# Fitting a minibinder to a DUF3365 domain

A binder has to displace water from the surface it covers, and a mixed surface makes that awkward. Hydrophobic side chains gain from burial, while charges and backbone groups need new partners to replace the water they lose. The site considered here, on a DUF3365 domain-containing protein from a Saprospiraceae bacterium, has all of these spread across helices, strands and loops.

Target sequence: MVRILPLLMFFVSLMACTNADKSPEEAPNVAVDWYAEGEQVATAAQNHLMSQVKAALQKGGPDYAIPFCHGNAGPIMDSLSQAYHCTIQRVSDRNRNPDQHPQTAAEESLMMDYVNRQIVGDTVISQAGNAVFYRPIVIGLETCLKCHGQPGTDIATSTLDKLHELYPEDRATGYQMNDVRGLWKITFREDHQ

Starting binder, a 63-residue minibinder: MSLFLSKETIKEILDILDDIEFYVSNSGAFGKKGGNSEETYEEQKEVIKALSAIKKELRKELE

In silico complex, binder last:
């Protein structure tokens, strides 16, 4: 009676299963974290712009800072957009710069959700080969009110005159501390197909 | 309790507190992605209120 051979074949089969089940370590997540990418860019843009505004206010107050920002904010955003390989914009429902109004009905609705505090943190919208990152811009310092606060109370008459001269369609006054004044809008293009 | 700090040191502290207040308001330090927006906003407001109160007391030492 030769029945020992089936048991030996069964042993070899078990050893092969244990060796074959060693999968490689899980591959890293290759999907882009647009929240992290947007946070990095928005933080850099925010810090750079606020450093320039602070320096201008120290030089000559709001009356100096307003002409300075009028001439320089666009070039600063363009330079940062080039350095980070994205489009860096600011959007507001009460825009100072005419070019900064919401561009679509969906963007206007999102802006209002931030203004009404229905949304507080960062937002990413991914569509058709693009990702758009939004971060709220908050009136976070009393110094902001020197240009964005109540006319005649927070904003001096000389400053109002400069605003009316350089921004005749300005809508960015009458804010209070902790108001959402606008959004950072950072557009990332997905690489090719 | 009396503060024994120079006016220059107080001004430096006020500058640091301004930077902190700006970051609390604008860096998303209290925000969570898709989290409880109302709770995060209330925490942020309480920190800003505390920072503003400290700055107010320090400014009295410069007056």
């Amino acid at each position: 009676m030769v029945r020992i051979l089936p048991l030996l074949m069964f042993f070899v089969s078990l050893m092969a299963c244990t060796n074959a089940d060693k999968s490689p370590e899980e591959a890293p997540n290759v999907a882009v974290d647009w929240y992290a990418e947007g946070e990095q860019v928005a933080t850099a843009a925010q810090n750079h712009l606020m450093s320039q505004v602070k320096a201008a206010l120290q030089k000559g107050g709001p009356d100096y800072a307003i002409p300075f920002c009028h001439g320089n904010a666009g070039p600063i955003m363009d330079s940062l957009s080039q350095a980070y390989h994205c489009t860096i914009q600011r959007v507001s429902d009460r825009n100072r710069n005419p070019d900064q109004h919401p561009q679509t009905a969906a963007e206007e609705s999102l802006m209002m959700d931030y203004v009404n505090r229905q949304i507080v943190g960062d937002t990413v919208i991914s569509q058709a080969g693009n990702a758009v990152f939004y971060r709220p811009i908050v009136i976070g310092l009393e110094t902001c009110l020197k240009c964005h606060g109540q006319p005649g109370t927070d904003i001096a008459t000389s400053t109002l005159d400069k605003l009316h001269e350089l921004y005749p369609e300005d809508r960015a006054t009458g804010y209070q501390m902790n108001d959402v004044r606008g959004l950072w809008k950072i557009t990332f293009r997905e690489d090719h197909q | 309790m009396s503060l024994f700090l120079s006016k220059e040191t107080i001004k430096e502290i006020l500058d640091i507190l301004d930077d902190i207040e700006f970051y609390v308001s604008n860096s998303g330090a209290f925000g969570k992605k898709g989290g409880n927006s109302e709770e995060t906003y209330e925490e942020q407001k309480e920190v800003i209120k505390a920072l503003s109160a400290i700055k107010k007391e320090l400014r009295k030492e410069l007056e």

All structures and binding effects described here are computed, and none is measured. Each candidate is made from the current lead, the best design so far, and compared with it. The starting binder holds that role first, although it has no reliable placement on the target and so no contacts that can be trusted.

## Around the end of the binder's first helix

The first candidate, p.Phe22Val/p.Lys33Ser, shrinks an aromatic side chain in the binder's first helix and removes a positive charge from its second. It is a poorer predicted binder. Its position on the target remains uncertain, and the two mutations cannot be judged separately.

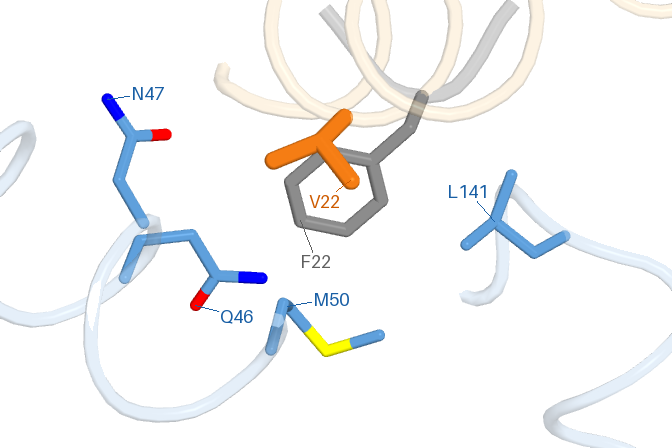
Close-up of p.Phe22Val near target Gln46, Asn47, Met50 and Leu141, with the old side chain in gray, the new one in orange and target residues in blue. Dashes in these pictures mark polar contacts in a single prediction; only those that persist from model to model count as bonds in the text.

With p.Ser25His, a small hydroxyl side chain in the first helix, with no established partner, gives way to an imidazole ring. The modelled interface deteriorates. The binder is still not convincingly docked, so no contact explains the loss.

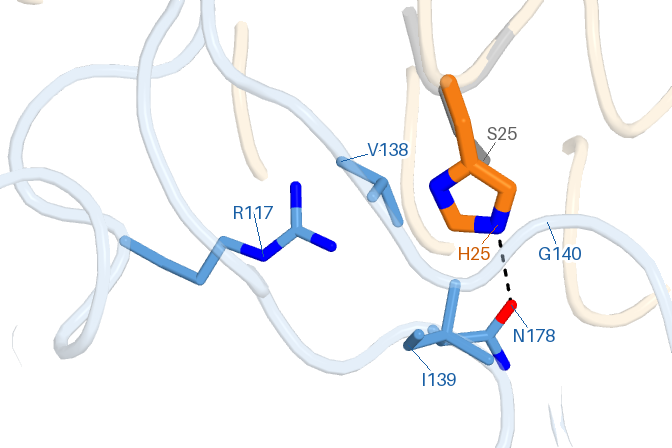
Close-up of p.Ser25His, with the old binder superposed on the new pose, near target Arg117, Val138, Ile139, Gly140 and Asn178.

Next, p.Gly28Pro puts the most constrained amino acid in place of the most flexible, in the loop after that helix. This is predicted to be harmful. Proline may forbid a backbone shape the loop needs, though neither version docks clearly enough to tell.

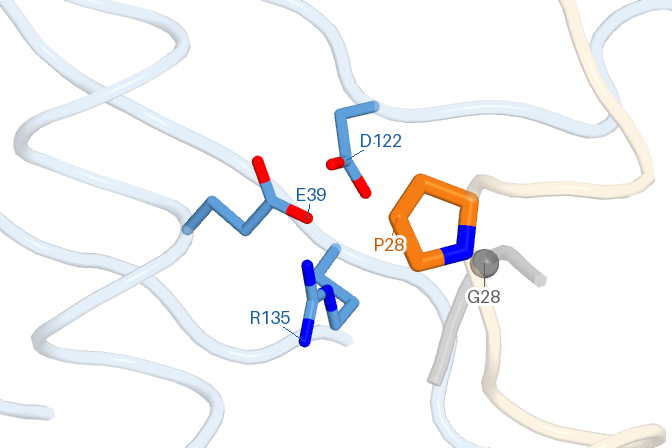
Close-up of p.Gly28Pro with target Glu39, Asp122 and Arg135.

The pair p.Asn26Leu/p.Ser37Leu makes two polar positions hydrophobic, in the first and third helices. The candidate is inferior by the score. The added nonpolar surface brings no dependable binding mode, and either leucine could be responsible for the decline.

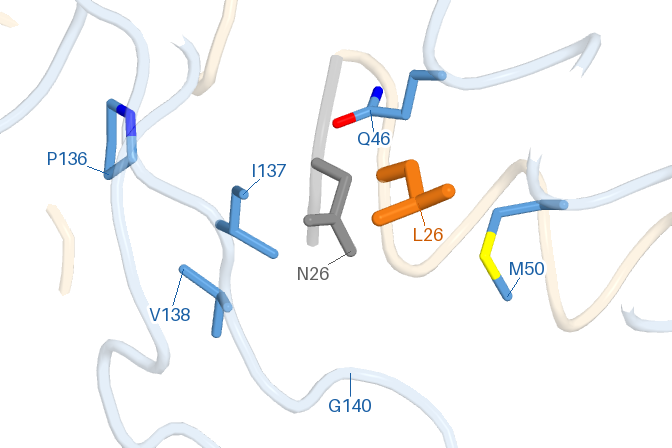
Close-up of p.Asn26Leu with target Gln46, Met50, Pro136, Ile137, Val138 and Gly140.

In p.Asp18Thr/p.Ser27Pro, the first helix loses an acid and gains a proline at its end. Predicted binding is poorer, and the placement stays unresolved. Proline has no backbone NH to donate, which could matter, but the threonine confounds that reading.

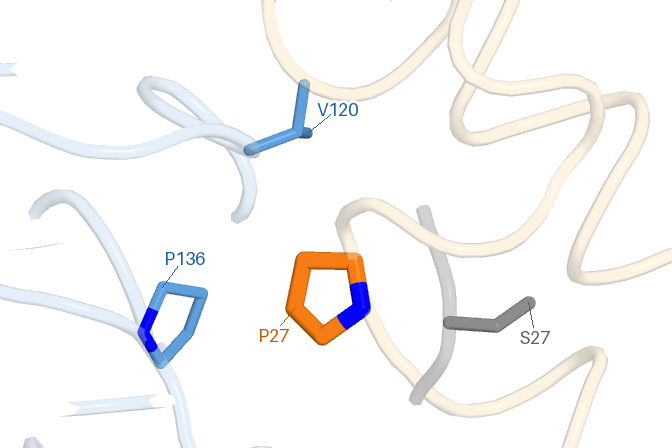
Close-up of p.Ser27Pro, with the old binder overlaid on the new pose, near target Val120 and Pro136.

On its own, p.Ser27Gln keeps that position polar while lengthening the side chain. The modelled interface deteriorates here too. There may be little room at position 27, but without a trustworthy complex that is a guess.

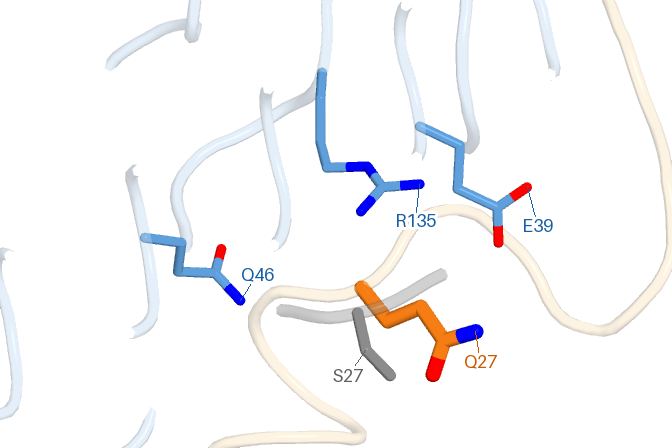
Close-up of p.Ser27Gln with target Glu39, Gln46 and Arg135.

## Charged positions on the binder's helices

Late in the third helix, p.Arg59Lys exchanges one positive side chain, with no assignable partner, for another. The swap is predicted to be harmless but brings no real gain, so it is not kept. Lys59 makes no consistent contact with the target, which probably explains the indifference.

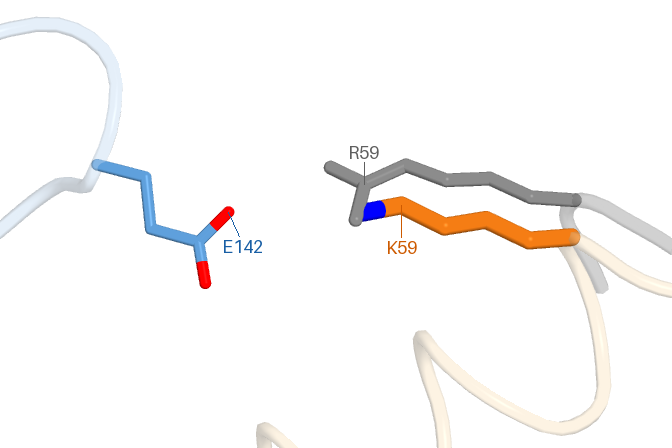
Close-up of p.Arg59Lys with target Glu142.

Back in the first helix, p.Glu21Tyr/p.Asn26Met replaces an acid with an aromatic ring and an amide with a thioether. The result is a poorer predicted binder. Its docking is again too uncertain to reveal a cause, or to say which mutation matters.

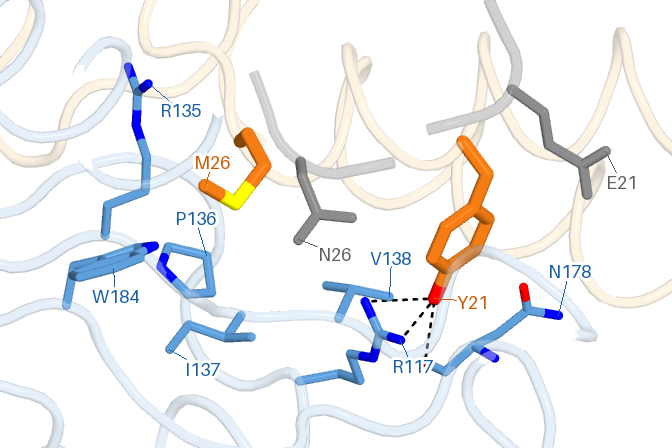
Close-up of p.Glu21Tyr/p.Asn26Met with target Arg117, Arg135, Pro136, Ile137, Val138, Asn178 and Trp184.

The mutation p.Glu21Gln neutralizes the same unplaced glutamate while preserving its shape. The modelled interface improves greatly, and this candidate becomes the current lead. The binder now has a defined position, with Gln21 hydrogen bonding to the backbone of target Gly140 and resting against Leu141.

Glutamine can donate a hydrogen bond to a backbone carbonyl, which a charged glutamate cannot, and it avoids repulsion from nearby target Glu142. Tyrosine also removed the charge, though alongside another mutation, so the amide's size and bonding may matter as much as its neutrality.

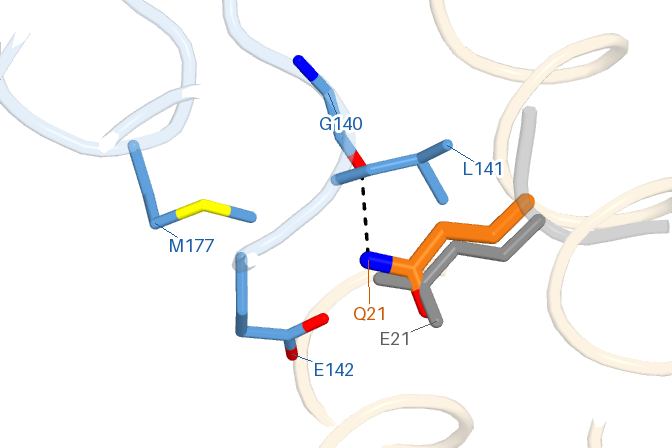
Close-up of p.Glu21Gln with target Gly140, Leu141, Glu142 and Met177.

## The binder loop beside target Arg135

Now p.Gly28Pro is tried on the new lead, where binder Gly28 just grazes target Gly121, Asp122 and Arg135. It is inferior by the score. Pro28 lies against Arg135, the binder shifts, and its Tyr41 picks up contact with target Val120. However, the backbone of binder Ser27 loses its hydrogen bond to Arg135. A stiffer loop plausibly costs more than the new packing returns, consistent with the earlier proline here.

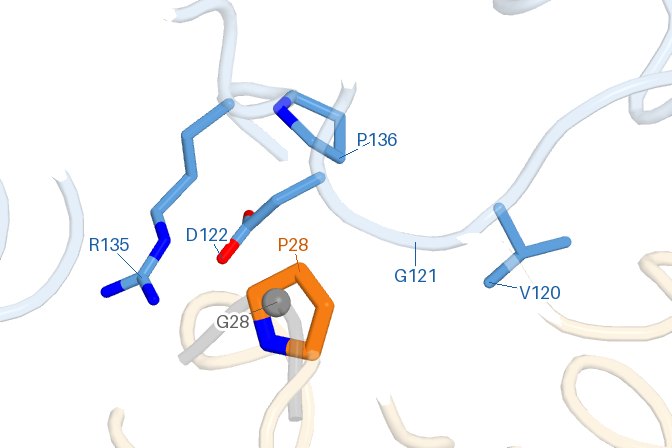
Close-up of p.Gly28Pro with target Val120, Gly121, Asp122, Arg135 and Pro136.

## The third helix and the target's loops

Binder Lys55 forms a salt bridge with target Glu142, and p.Lys55Met substitutes an uncharged chain of similar length. This is predicted to be very harmful. The complex no longer has a well-defined arrangement, suggesting that the charge pair helps hold the whole binder in place.

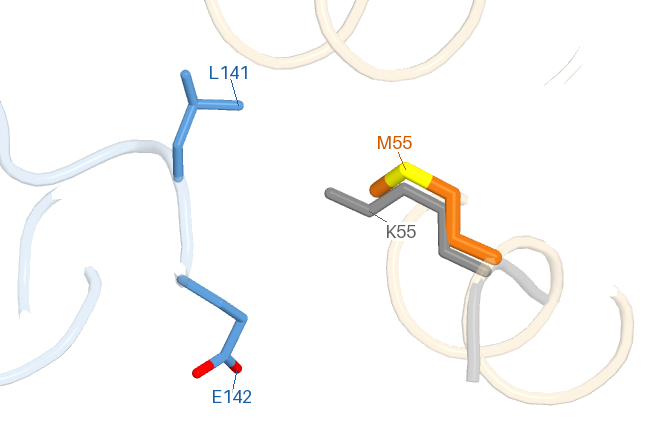
Close-up of p.Lys55Met with target Leu141 and Glu142.

Binder Ile48 only brushes target Met177 and Asn178, and p.Ile48Thr makes it smaller and more polar. The modelled interface is essentially unchanged, and the lead keeps its isoleucine. Thr48 skims the same residues plus Gly140, so the position appears to contribute little with either side chain.

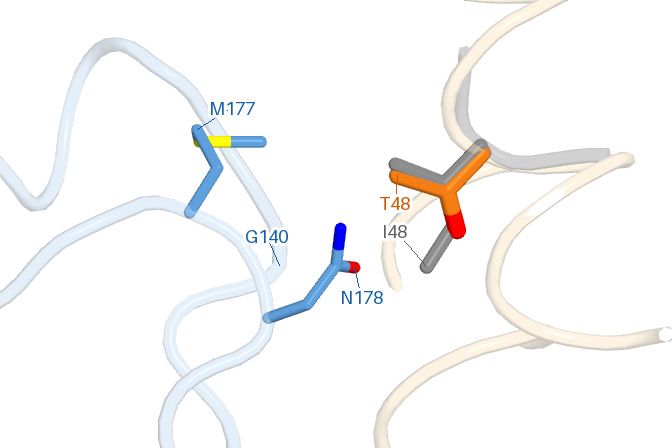
Close-up of p.Ile48Thr with target Gly140, Met177 and Asn178.

At the start of the third helix, p.Ser37Pro replaces a serine that has no lasting target contact. The candidate is a better predicted binder and takes over as the current lead. Pro37 nestles against target Gln118, Ile119 and Val120, while binder Tyr41 gains a hydrogen bond to the Ile119 backbone and packing against Val120.

Proline is well tolerated at the beginning of a helix, where its missing NH costs little. It may steady this end while offering a compact nonpolar surface. The earlier leucine here came with another mutation and a different lead, so it says little about whether hydrophobicity alone would do.

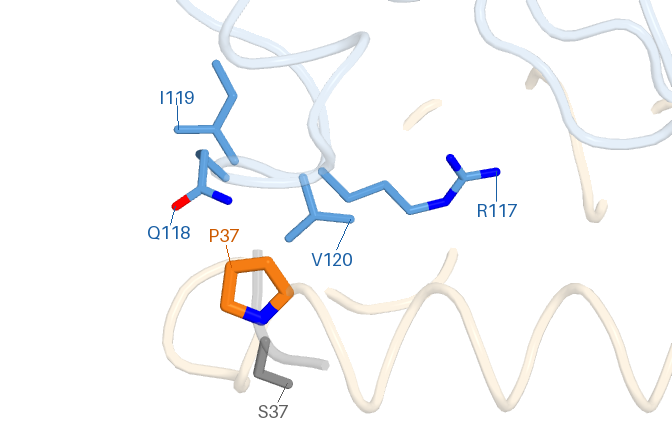
Close-up of p.Ser37Pro with target Arg117, Gln118, Ile119 and Val120.

## The patch around target Met50 and Leu141

Binder Phe22 sits against target Gln46, Met50 and Leu141, and p.Phe22Asn trades its ring for a small amide. The modelled interface deteriorates sharply. Asn22 hydrogen bonds to Gln46, but the ring's packing is gone. Binder Ser25 and Asn26 also lose their packing against target Val138, and the Ser27 backbone releases Arg135.

The phenylalanine probably anchors this whole stretch, and a single polar bond cannot replace its buried surface. The earlier double mutation that put valine here fits that view without proving it.

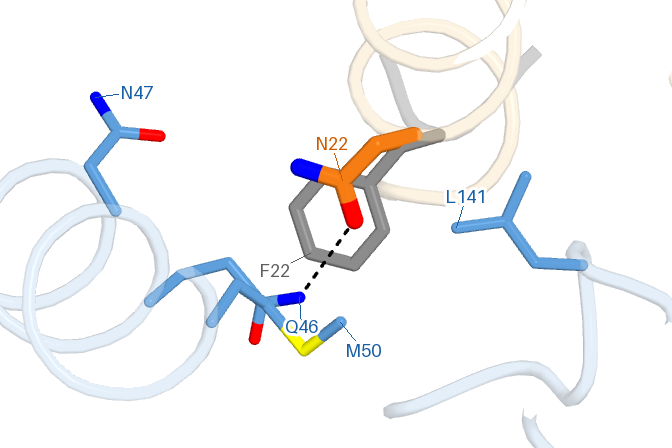
Close-up of p.Phe22Asn with target Gln46, Asn47, Met50 and Leu141.

## The surface around target Met177

Two third-helix positions change in p.Gln44Met/p.Ser52Met. Binder Gln44 has no persistent target partner, while Ser52 hydrogen bonds to target Glu142. The pair is predicted to be helpful and is carried forward. Met52 gives up the hydrogen bond and lies along Glu142 and Met177, whereas Met44 makes only glancing contact with Val138 and Asn178. Flexible nonpolar chains may fill this space better, but neither mutation is tested alone, so the credit stays with the pair.

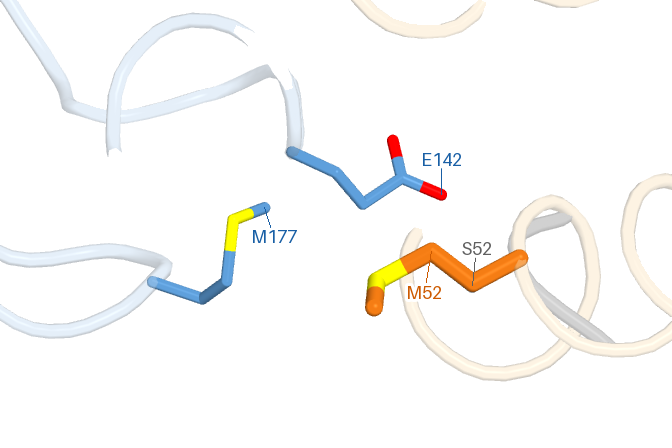
Close-up of p.Ser52Met with target Glu142 and Met177.

## What this target asks of a binder

The best design overall is p.Glu21Gln/p.Ser37Pro/p.Gln44Met/p.Ser52Met. It is a far better predicted binder than the start, with a confidently modelled interface.

Final sequence: MSLFLSKETIKEILDILDDIQFYVSNSGAFGKKGGNPEETYEEMKEVIKALMAIKKELRKELE

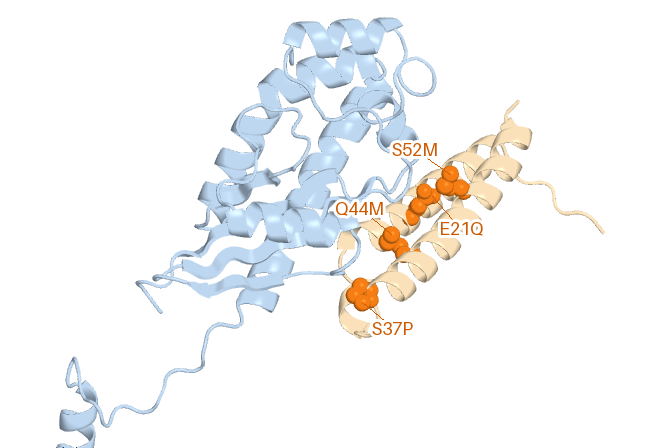
The whole final complex, with the target in pale blue, the binder in pale orange and side chains that differ from the start as orange spheres.

The predictions favor a large hydrophobic side chain at binder position 22, against target Met50 and Leu141, and a neutral amide at 21, which in the final model hydrogen bonds to both the Gly140 backbone and Glu142. They favor a positive charge at 55 to pair with Glu142. Proline at 37, with Tyr41, suits the target loop around Ile119 and Val120, and methionines at 44 and 52 are favored together. Binder Ser25, Asn26 and Ser27 cover the target strand from Arg135 to Val138, while Lys32 adds a salt bridge to target Glu39.

Positions 48 and 59 tolerate the substitutions tried. Two like-charge pairings remain as open questions: binder Asp18 near target Glu142, and binder Lys45 near target Arg117. What the predictions argue against is an acid at 21, a small polar residue at 22, proline at 28 and loss of the charge at 55.